The target was the bacterial putative ATP-dependent zinc protease domain-containing protein.

Target sequence: MKILKQPPKTTIGWREWATLPELGIDLIKTKVDTGARTSALHAFALNPFTENGKNKIRFDIHPFQHNTDKVITCTADVIDIRWITDSGGHSEQRYVIKTPLTLAGITWPIEVTLTERDTMLFRMLLGRSAIRRRYIVDPARSFITKKGKV

Starting nanobody, numbered sequentially along the chain: QVQLVESGGGSVQAGGSLRLSCAASGQTLSNYNVGWFRQAPGKEREGVAALYQILGMTYYADSVKGRFTVSLDNAKNTVYLQMNSLKPEDTALYYCAAWDLGSPRARPSSGGSYWGQGTQVTVSA

This is the structural model for those sequences.
Amino acid sequence: MKILKQPPKTTIGWREWATLPELGIDLIKTKVDTGARTSALHAFALNPFTENGKNKIRFDIHPFQHNTDKVITCTADVIDIRWITDSGGHSEQRYVIKTPLTLAGITWPIEVTLTERDTMLFRMLLGRSAIRRRYIVDPARSFITKKGKV
Amino acid sequence: QVQLVESGGGSVQAGGSLRLSCAASGQTLSNYNVGWFRQAPGKEREGVAALYQILGMTYYADSVKGRFTVSLDNAKNTVYLQMNSLKPEDTALYYCAAWDLGSPRARPSSGGSYWGQGTQVTVSA
Repeated sequence: MKILKQPPKTTIGWREWATLPELGIDLIKTKVDTGARTSALHAFALNPFTENGKNKIRFDIHPFQHNTDKVITCTADVIDIRWITDSGGHSEQRYVIKTPLTLAGITWPIEVTLTERDTMLFRMLLGRSAIRRRYIVDPARSFITKKGKV
Repeated sequence: QVQLVESGGGSVQAGGSLRLSCAASGQTLSNYNVGWFRQAPGKEREGVAALYQILGMTYYADSVKGRFTVSLDNAKNTVYLQMNSLKPEDTALYYCAAWDLGSPRARPSSGGSYWGQGTQVTVSA
């Protein structure tokens, strides 16, 4: 489908608040990671299952930085298992989910790898596939957009 | 407990084929994710192919897609790796692994994972 006019891209900072509505996460701090193609979400207690012929995974997340008291249990579609190399050079197979992201008023489905690296300063990293064609990243600014409301 | 024994390794000319087998005893492999890993000298161990049985999904490393096929024979409790169109860069020690379905990672970890001793595959130019 051809679109004759593209909307202007939205400027975001190098870190922003976002929503993952189907995961029940109203607010999560994200960091833009242009070194990665696919976004990453820190998750634990991974439990894959099938439901009505669909591949799914149940998992837990800590939605707040530096806080392990709050746990949200999430369910998402598993679309792939990929070999992912992180910025530290570590490689592993990871489950890949597909779930909507709301960022700066735009909601659309993204692919997200699930990782257990508990040393992440951010619970979620936004890869190039989540930001290209929709956003321009200003590396000098933080939290310049309003978080998406659900 | 699960014991895993690999076989079928050996030397082959480039372009050739080998079939690796991994026979399991102690428990059925249907209770596990199962797969093949390899380690070449001076390199880190890498995932080659795996069956994620609850999801019914199969993983292949990009370097082996279209050439290698992983399968499981439940009746024989044996996982296979059919390796076709072999290249010198496929030379490595190949390991079979089985790990719990509820693992927090999509790969073997220290707990609830079982490994074979490995079988050598050498592909000459």

Nothing here was made or assayed; all structures and binding effects are computed predictions.

## Mutant 1

P104->L, in CDR3, gave a better predicted binder. Proline had only grazed target L46 and E116, whereas leucine lay against target I81, Q93, R94 and Y95. Its branched hydrocarbon probably suited the nonpolar parts of these strand residues, although binder A106 lost contact with target Q93 and R94. This mutant became the current lead.

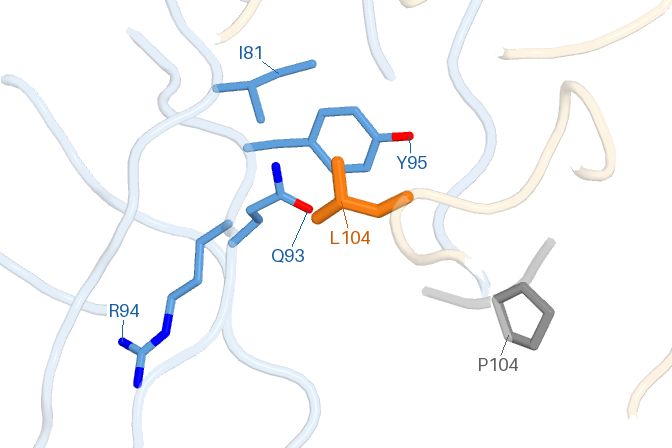
P104->L beside target I81, Q93, R94 and Y95, with the old binder overlaid on the new pose, the old side chain gray, the new one orange and the target blue. The close-ups each come from a single predicted structure, whose polar contacts are dashed; the description keeps to bonds found in a majority of the models.

## Mutant 2

Y52->W + L55->W + R105->T was far inferior by the score. In CDR2, Y52 had touched target I81 and hydrogen-bonded to Q93, while L55 had nestled among target P48, N55, V78 and Y95. In CDR3, R105 had formed a salt bridge with target E92. No reliable pose emerged, so crowding by the tryptophans and loss of the charge both remained possible causes.

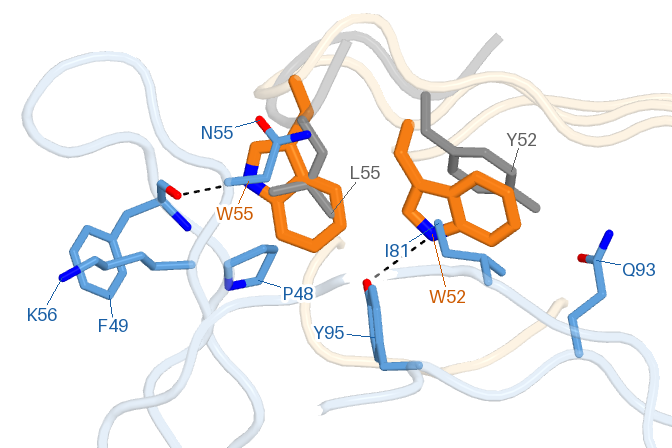
L55->W and Y52->W with target P48, F49, N55, I81, Q93 and Y95.

## Mutant 3

L104->M made a poorer predicted binder. Methionine reached the same four target residues as leucine, but binder Y52 lost its hydrogen bond to target Q93, and binder M57 lost target N55 and I79. The more flexible chain may have seated CDR2 less well.

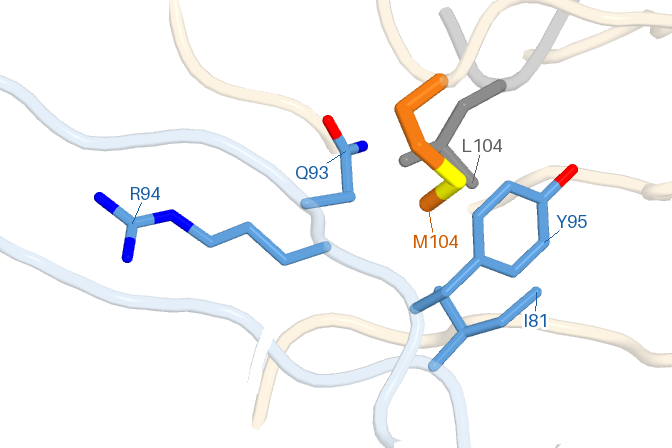
L104->M with target I81, Q93, R94 and Y95.

## Mutant 4

With R105->F, the design was inferior by the score. Arginine had paired with target E92 and hydrogen-bonded to the backbone of target Q93. Phenylalanine rested on both residues but could form neither bond, and in this version of CDR3 its packing apparently did not make up the difference.

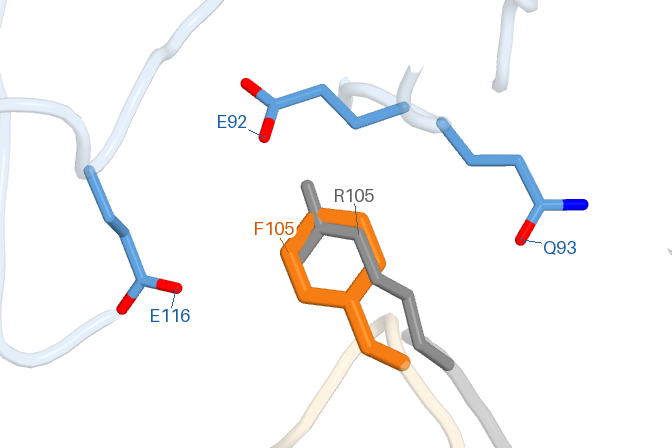
R105->F with target E92, Q93 and E116.

## Mutant 5

Y52->L + Y59->S + L104->M produced a much poorer predicted binder. The swaps removed both CDR2 tyrosines, which had covered target I81, W83 and Q93, and repeated the methionine of mutant 3. Lost aromatic surface may have added to the methionine's cost, but the model found no dependable placement to inspect.

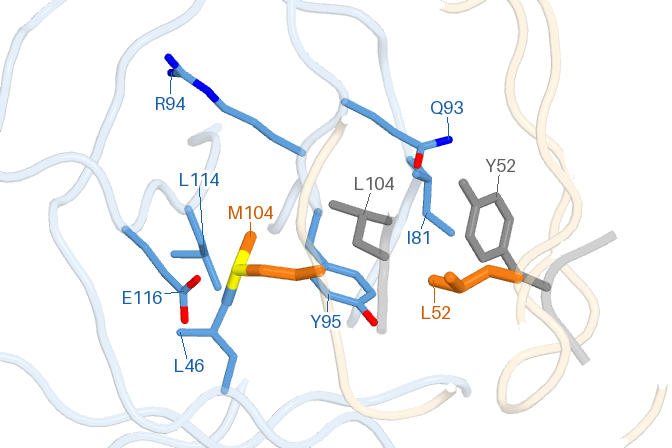
L104->M and Y52->L near target I81, Q93, R94 and Y95.

## Mutant 6

M57->V, in CDR2, left the design far inferior by the score. Methionine had stretched across target N55 and V78 through I81, and with valine the pose became uncertain. Valine is also hydrophobic, so its short reach or its branching next to the backbone was the likelier problem.

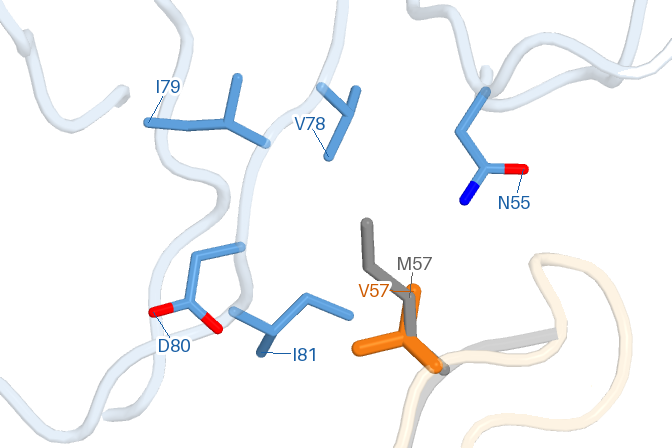
M57->V with target N55, V78, I79, D80 and I81.

## Mutant 7

The CDR2 swap I54->Y yielded a much poorer predicted binder. Isoleucine had sat against target P48 and F49, with a backbone hydrogen bond to target T50. The mutant could not be placed with confidence, perhaps because a long aromatic side chain did not fit this nonpolar patch.

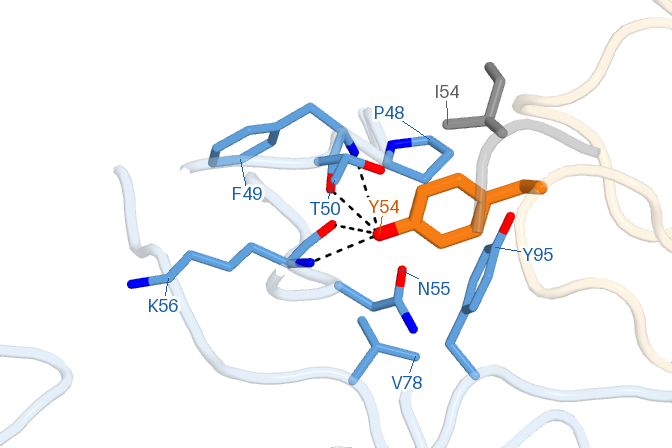
I54->Y near target P48, F49, T50 and Y95.

## Mutant 8

L55->K + G102->Y + L104->V came out far inferior by the score. Lysine put a charge where L55 had met a largely nonpolar surface. In CDR3, tyrosine replaced a glycine that skimmed target P48 and Y95, and valine shortened the side chain facing target I81. Any of these could have accounted for the lack of a convincing pose.

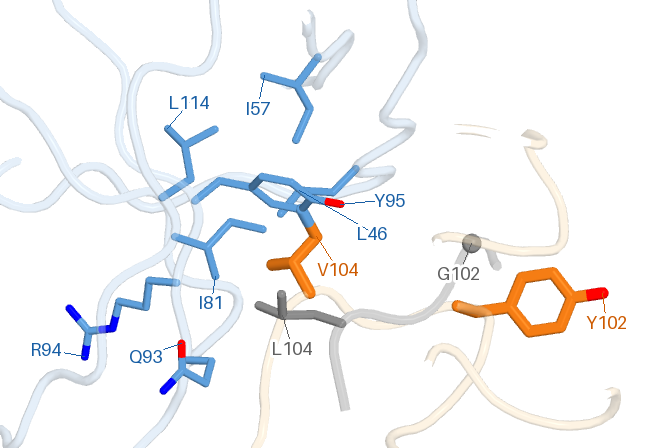
L104->V and G102->Y near target L46, I81, Q93, R94 and Y95.

## Mutant 9

A much poorer predicted binder resulted from L55->N + Y59->S + L104->Y. Asparagine made the contact with target V78 and Y95 polar, serine removed the ring that had met target W83, and tyrosine added bulk at 104. The docking was unreliable, and the three effects could not be separated.

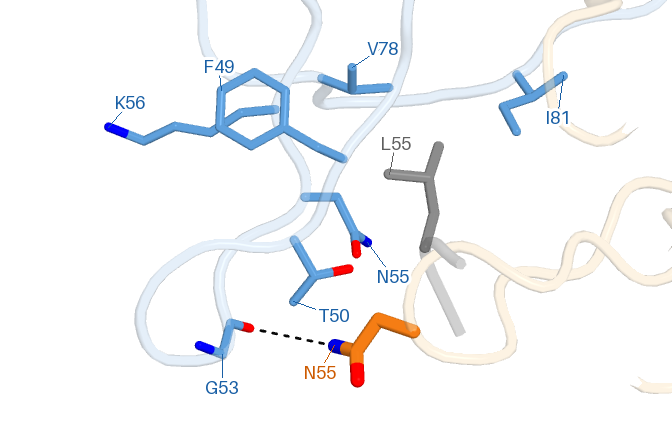
L55->N near target F49, T50, N55, V78 and I81.

## Mutant 10

By the score, L55->A + M57->R + L104->P was far inferior. Alanine trimmed away most of binder L55, arginine brought a charge to the stretch around target V78 and I81, and position 104 regained its original proline. Weaker hydrophobic packing by CDR2 was a plausible cause, though no trustworthy pose was available to check it.

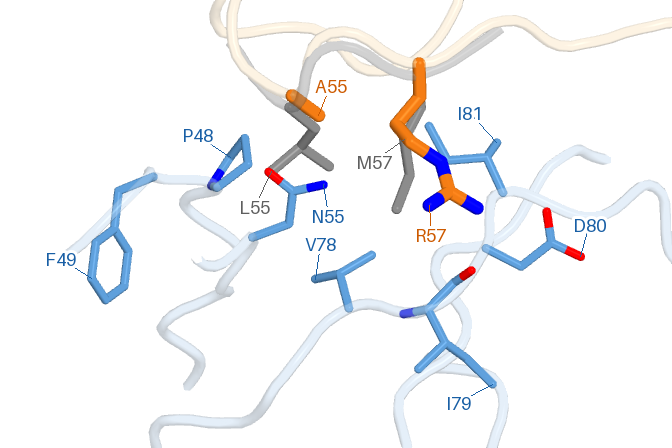
L55->A and M57->R overlaid on the earlier design's pose, with target P48, N55 and V78 through I81.

## Mutant 11

R105->F + S109->G gave a poorer predicted binder. Phenylalanine again gave up arginine's salt bridge and hydrogen bond, this time touching only target E92. CDR3 position 109 made no lasting target contact as either residue. The result echoed mutant 4, and mutant 1 remained the current lead.

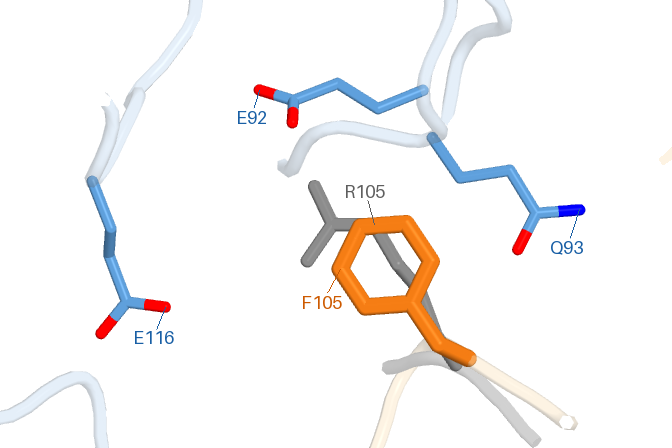
R105->F with target E92, Q93 and E116.

## Mutant 12

L104->P + R105->F + S113->T was far superior by the score and became the current lead. Unlike the starting proline, P104 now lay against target Q93, R94 and Y95, while F105 rested on target E92 and Q93. Binder G102 gained a backbone hydrogen bond to target Y95, and binder R107 a salt bridge to target E116. Position 113, also in CDR3, had no stable contact before or after.

F105 had fared worse beside L104, so the swaps probably worked together to reseat the loop. The contributions of P104 and T113 were not isolated.

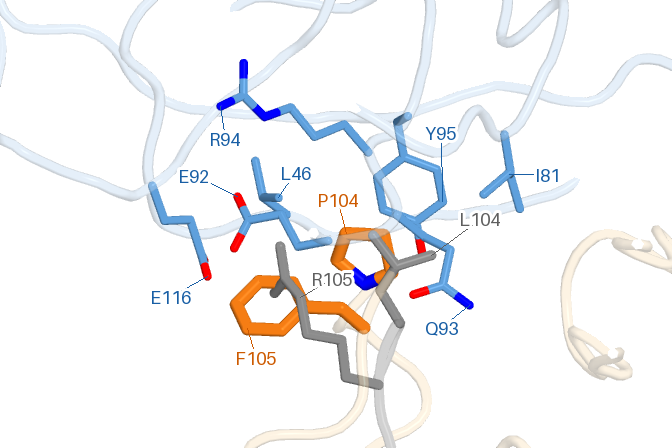
L104->P and R105->F with target E92, Q93, R94, Y95 and E116.

## Mutant 13

I54->F + G102->D + F105->L made a much poorer predicted binder, with no credible pose. Phenylalanine put a ring at 54, as tyrosine had in mutant 7. Aspartate added a charge where glycine's backbone had bonded to target Y95, and leucine replaced the ring lying on target E92 and Q93. Crowding at 54 or 102 was possible, but no single swap could be blamed.

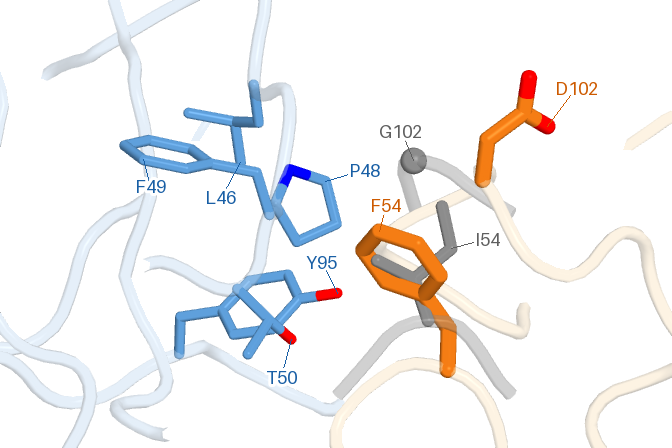
I54->F and G102->D near target L46, P48, F49, T50 and Y95.

## Mutant 14

G56->S + A106->P yielded a better predicted binder, and both swaps entered the current lead. Neither position, 56 in CDR2 or 106 in CDR3, held a persistent target contact before or after. Elsewhere, binder framework residue F37 reached target Q93, binder F105 reached target W83, and binder R107 added a salt bridge to target E92. Both swaps restrict the backbone, so either or both may have steadied the loops.

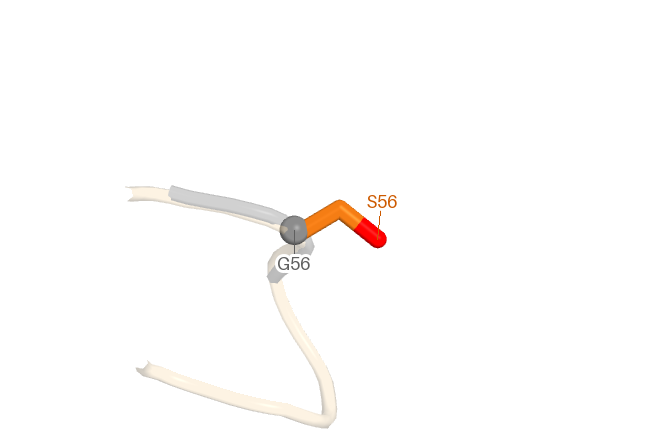
G56->S, with no target residue close enough to be drawn.

## Mutant 15

P104->R was far inferior by the score. Proline had fitted against target Q93, R94 and Y95, whereas the arginine mutant had no well-defined pose. A long, positive side chain may have been hard to accommodate beside target R94, and the loop also lost proline's rigidity.

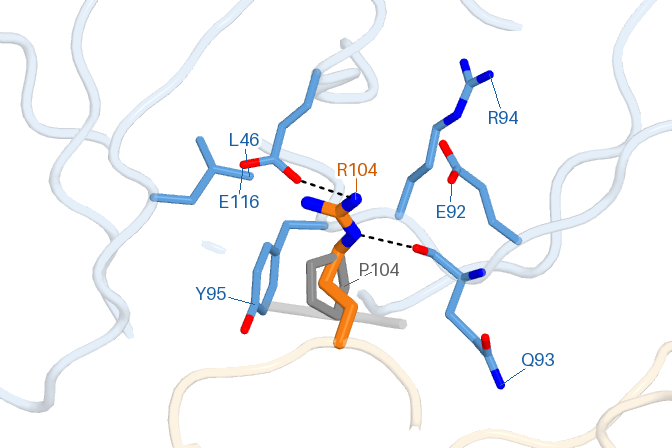
P104->R near target E92, Q93, R94, Y95 and E116.

## Mutant 16

With Y52->F + P104->D, the design was a much poorer predicted binder and could not be docked reliably. Y52 had touched target I81 but no longer hydrogen-bonded to Q93, so losing its hydroxyl looked the milder change. Aspartate may have been costly to bury against target Q93, R94 and Y95, although neither swap was tried alone.

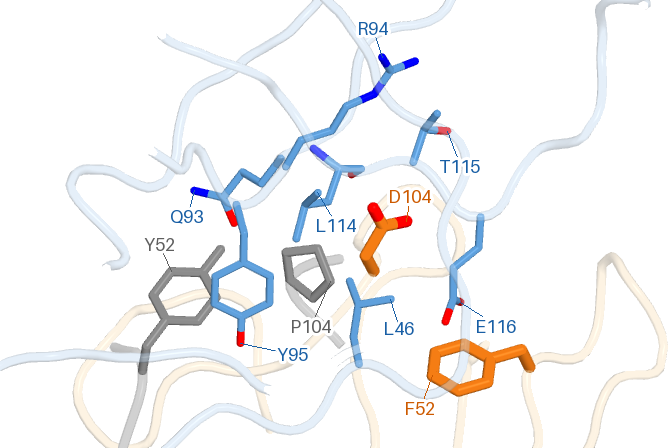
P104->D and Y52->F near target L46, Q93, R94, Y95 and E116.

## Mutant 17

Y59->E proved inferior by the score. Tyrosine had covered target W83 and Q93, while glutamate touched target I81 and sat near the negative charge of target D80. Binder Y52 regained its hydrogen bond, but binder F37 and F105 lost target Q93, and binder E46 lost target W83. Charge repulsion and reduced packing probably outweighed the gain, and the swap was not kept.

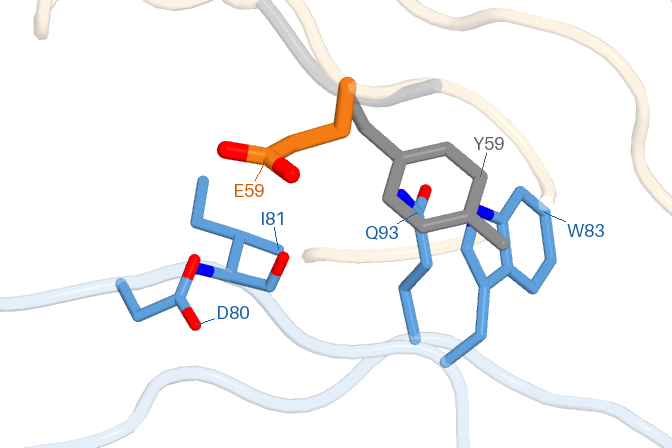
Y59->E with target D80, I81, W83 and Q93.

## The final design

Mutant 14 was the best overall, with a confidently modelled interface, and was a much better predicted binder than the start. It carried G56->S + R105->F + A106->P + S113->T, with position 104 back at proline.

Final sequence: QVQLVESGGGSVQAGGSLRLSCAASGQTLSNYNVGWFRQAPGKEREGVAALYQILSMTYYADSVKGRFTVSLDNAKNTVYLQMNSLKPEDTALYYCAAWDLGSPFPRPSSGGTYWGQGTQVTVSA

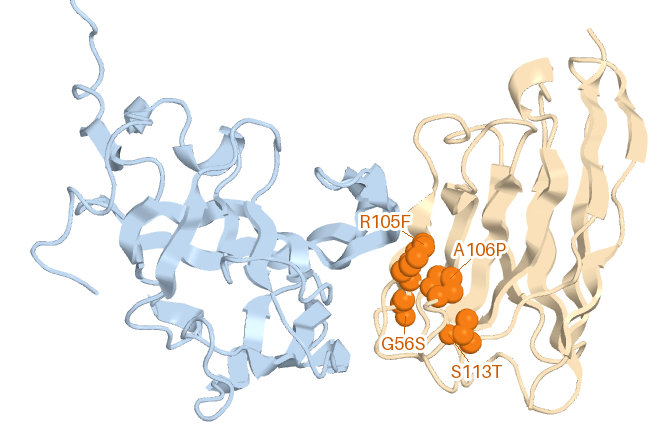
The final complex, with the target pale blue, the binder pale orange and side chains that differ from the start as orange spheres.

## What this target wants

In CDR2, the predictions favored aliphatic side chains and tyrosines: binder I54 on target P48 and F49, L55 among target P48, N55, V78 and Y95, and the long M57 over target D80 and I81. Binder Y52 covered target I81 and Y59 covered target W83 and Q93, with support from framework F37 and E46. Positions 52 and 55 were only changed alongside others, so their requirements were less certain.

In CDR3, the predictions favored binder G102 bonding through its backbone to target Y95, P104 against target Q93 through Y95, and an aromatic F105 on target W83, E92 and Q93. Binder R107 supplied the positive charge for target E92 and E116. The preferences depended on context: leucine at 104 helped alongside R105, while F105 appeared in a better design only with P104 and T113.

The predictions argued against a ring at binder position 54, a short branched residue at 57, an acid at 59 near target D80, and methionine or a charged residue at 104.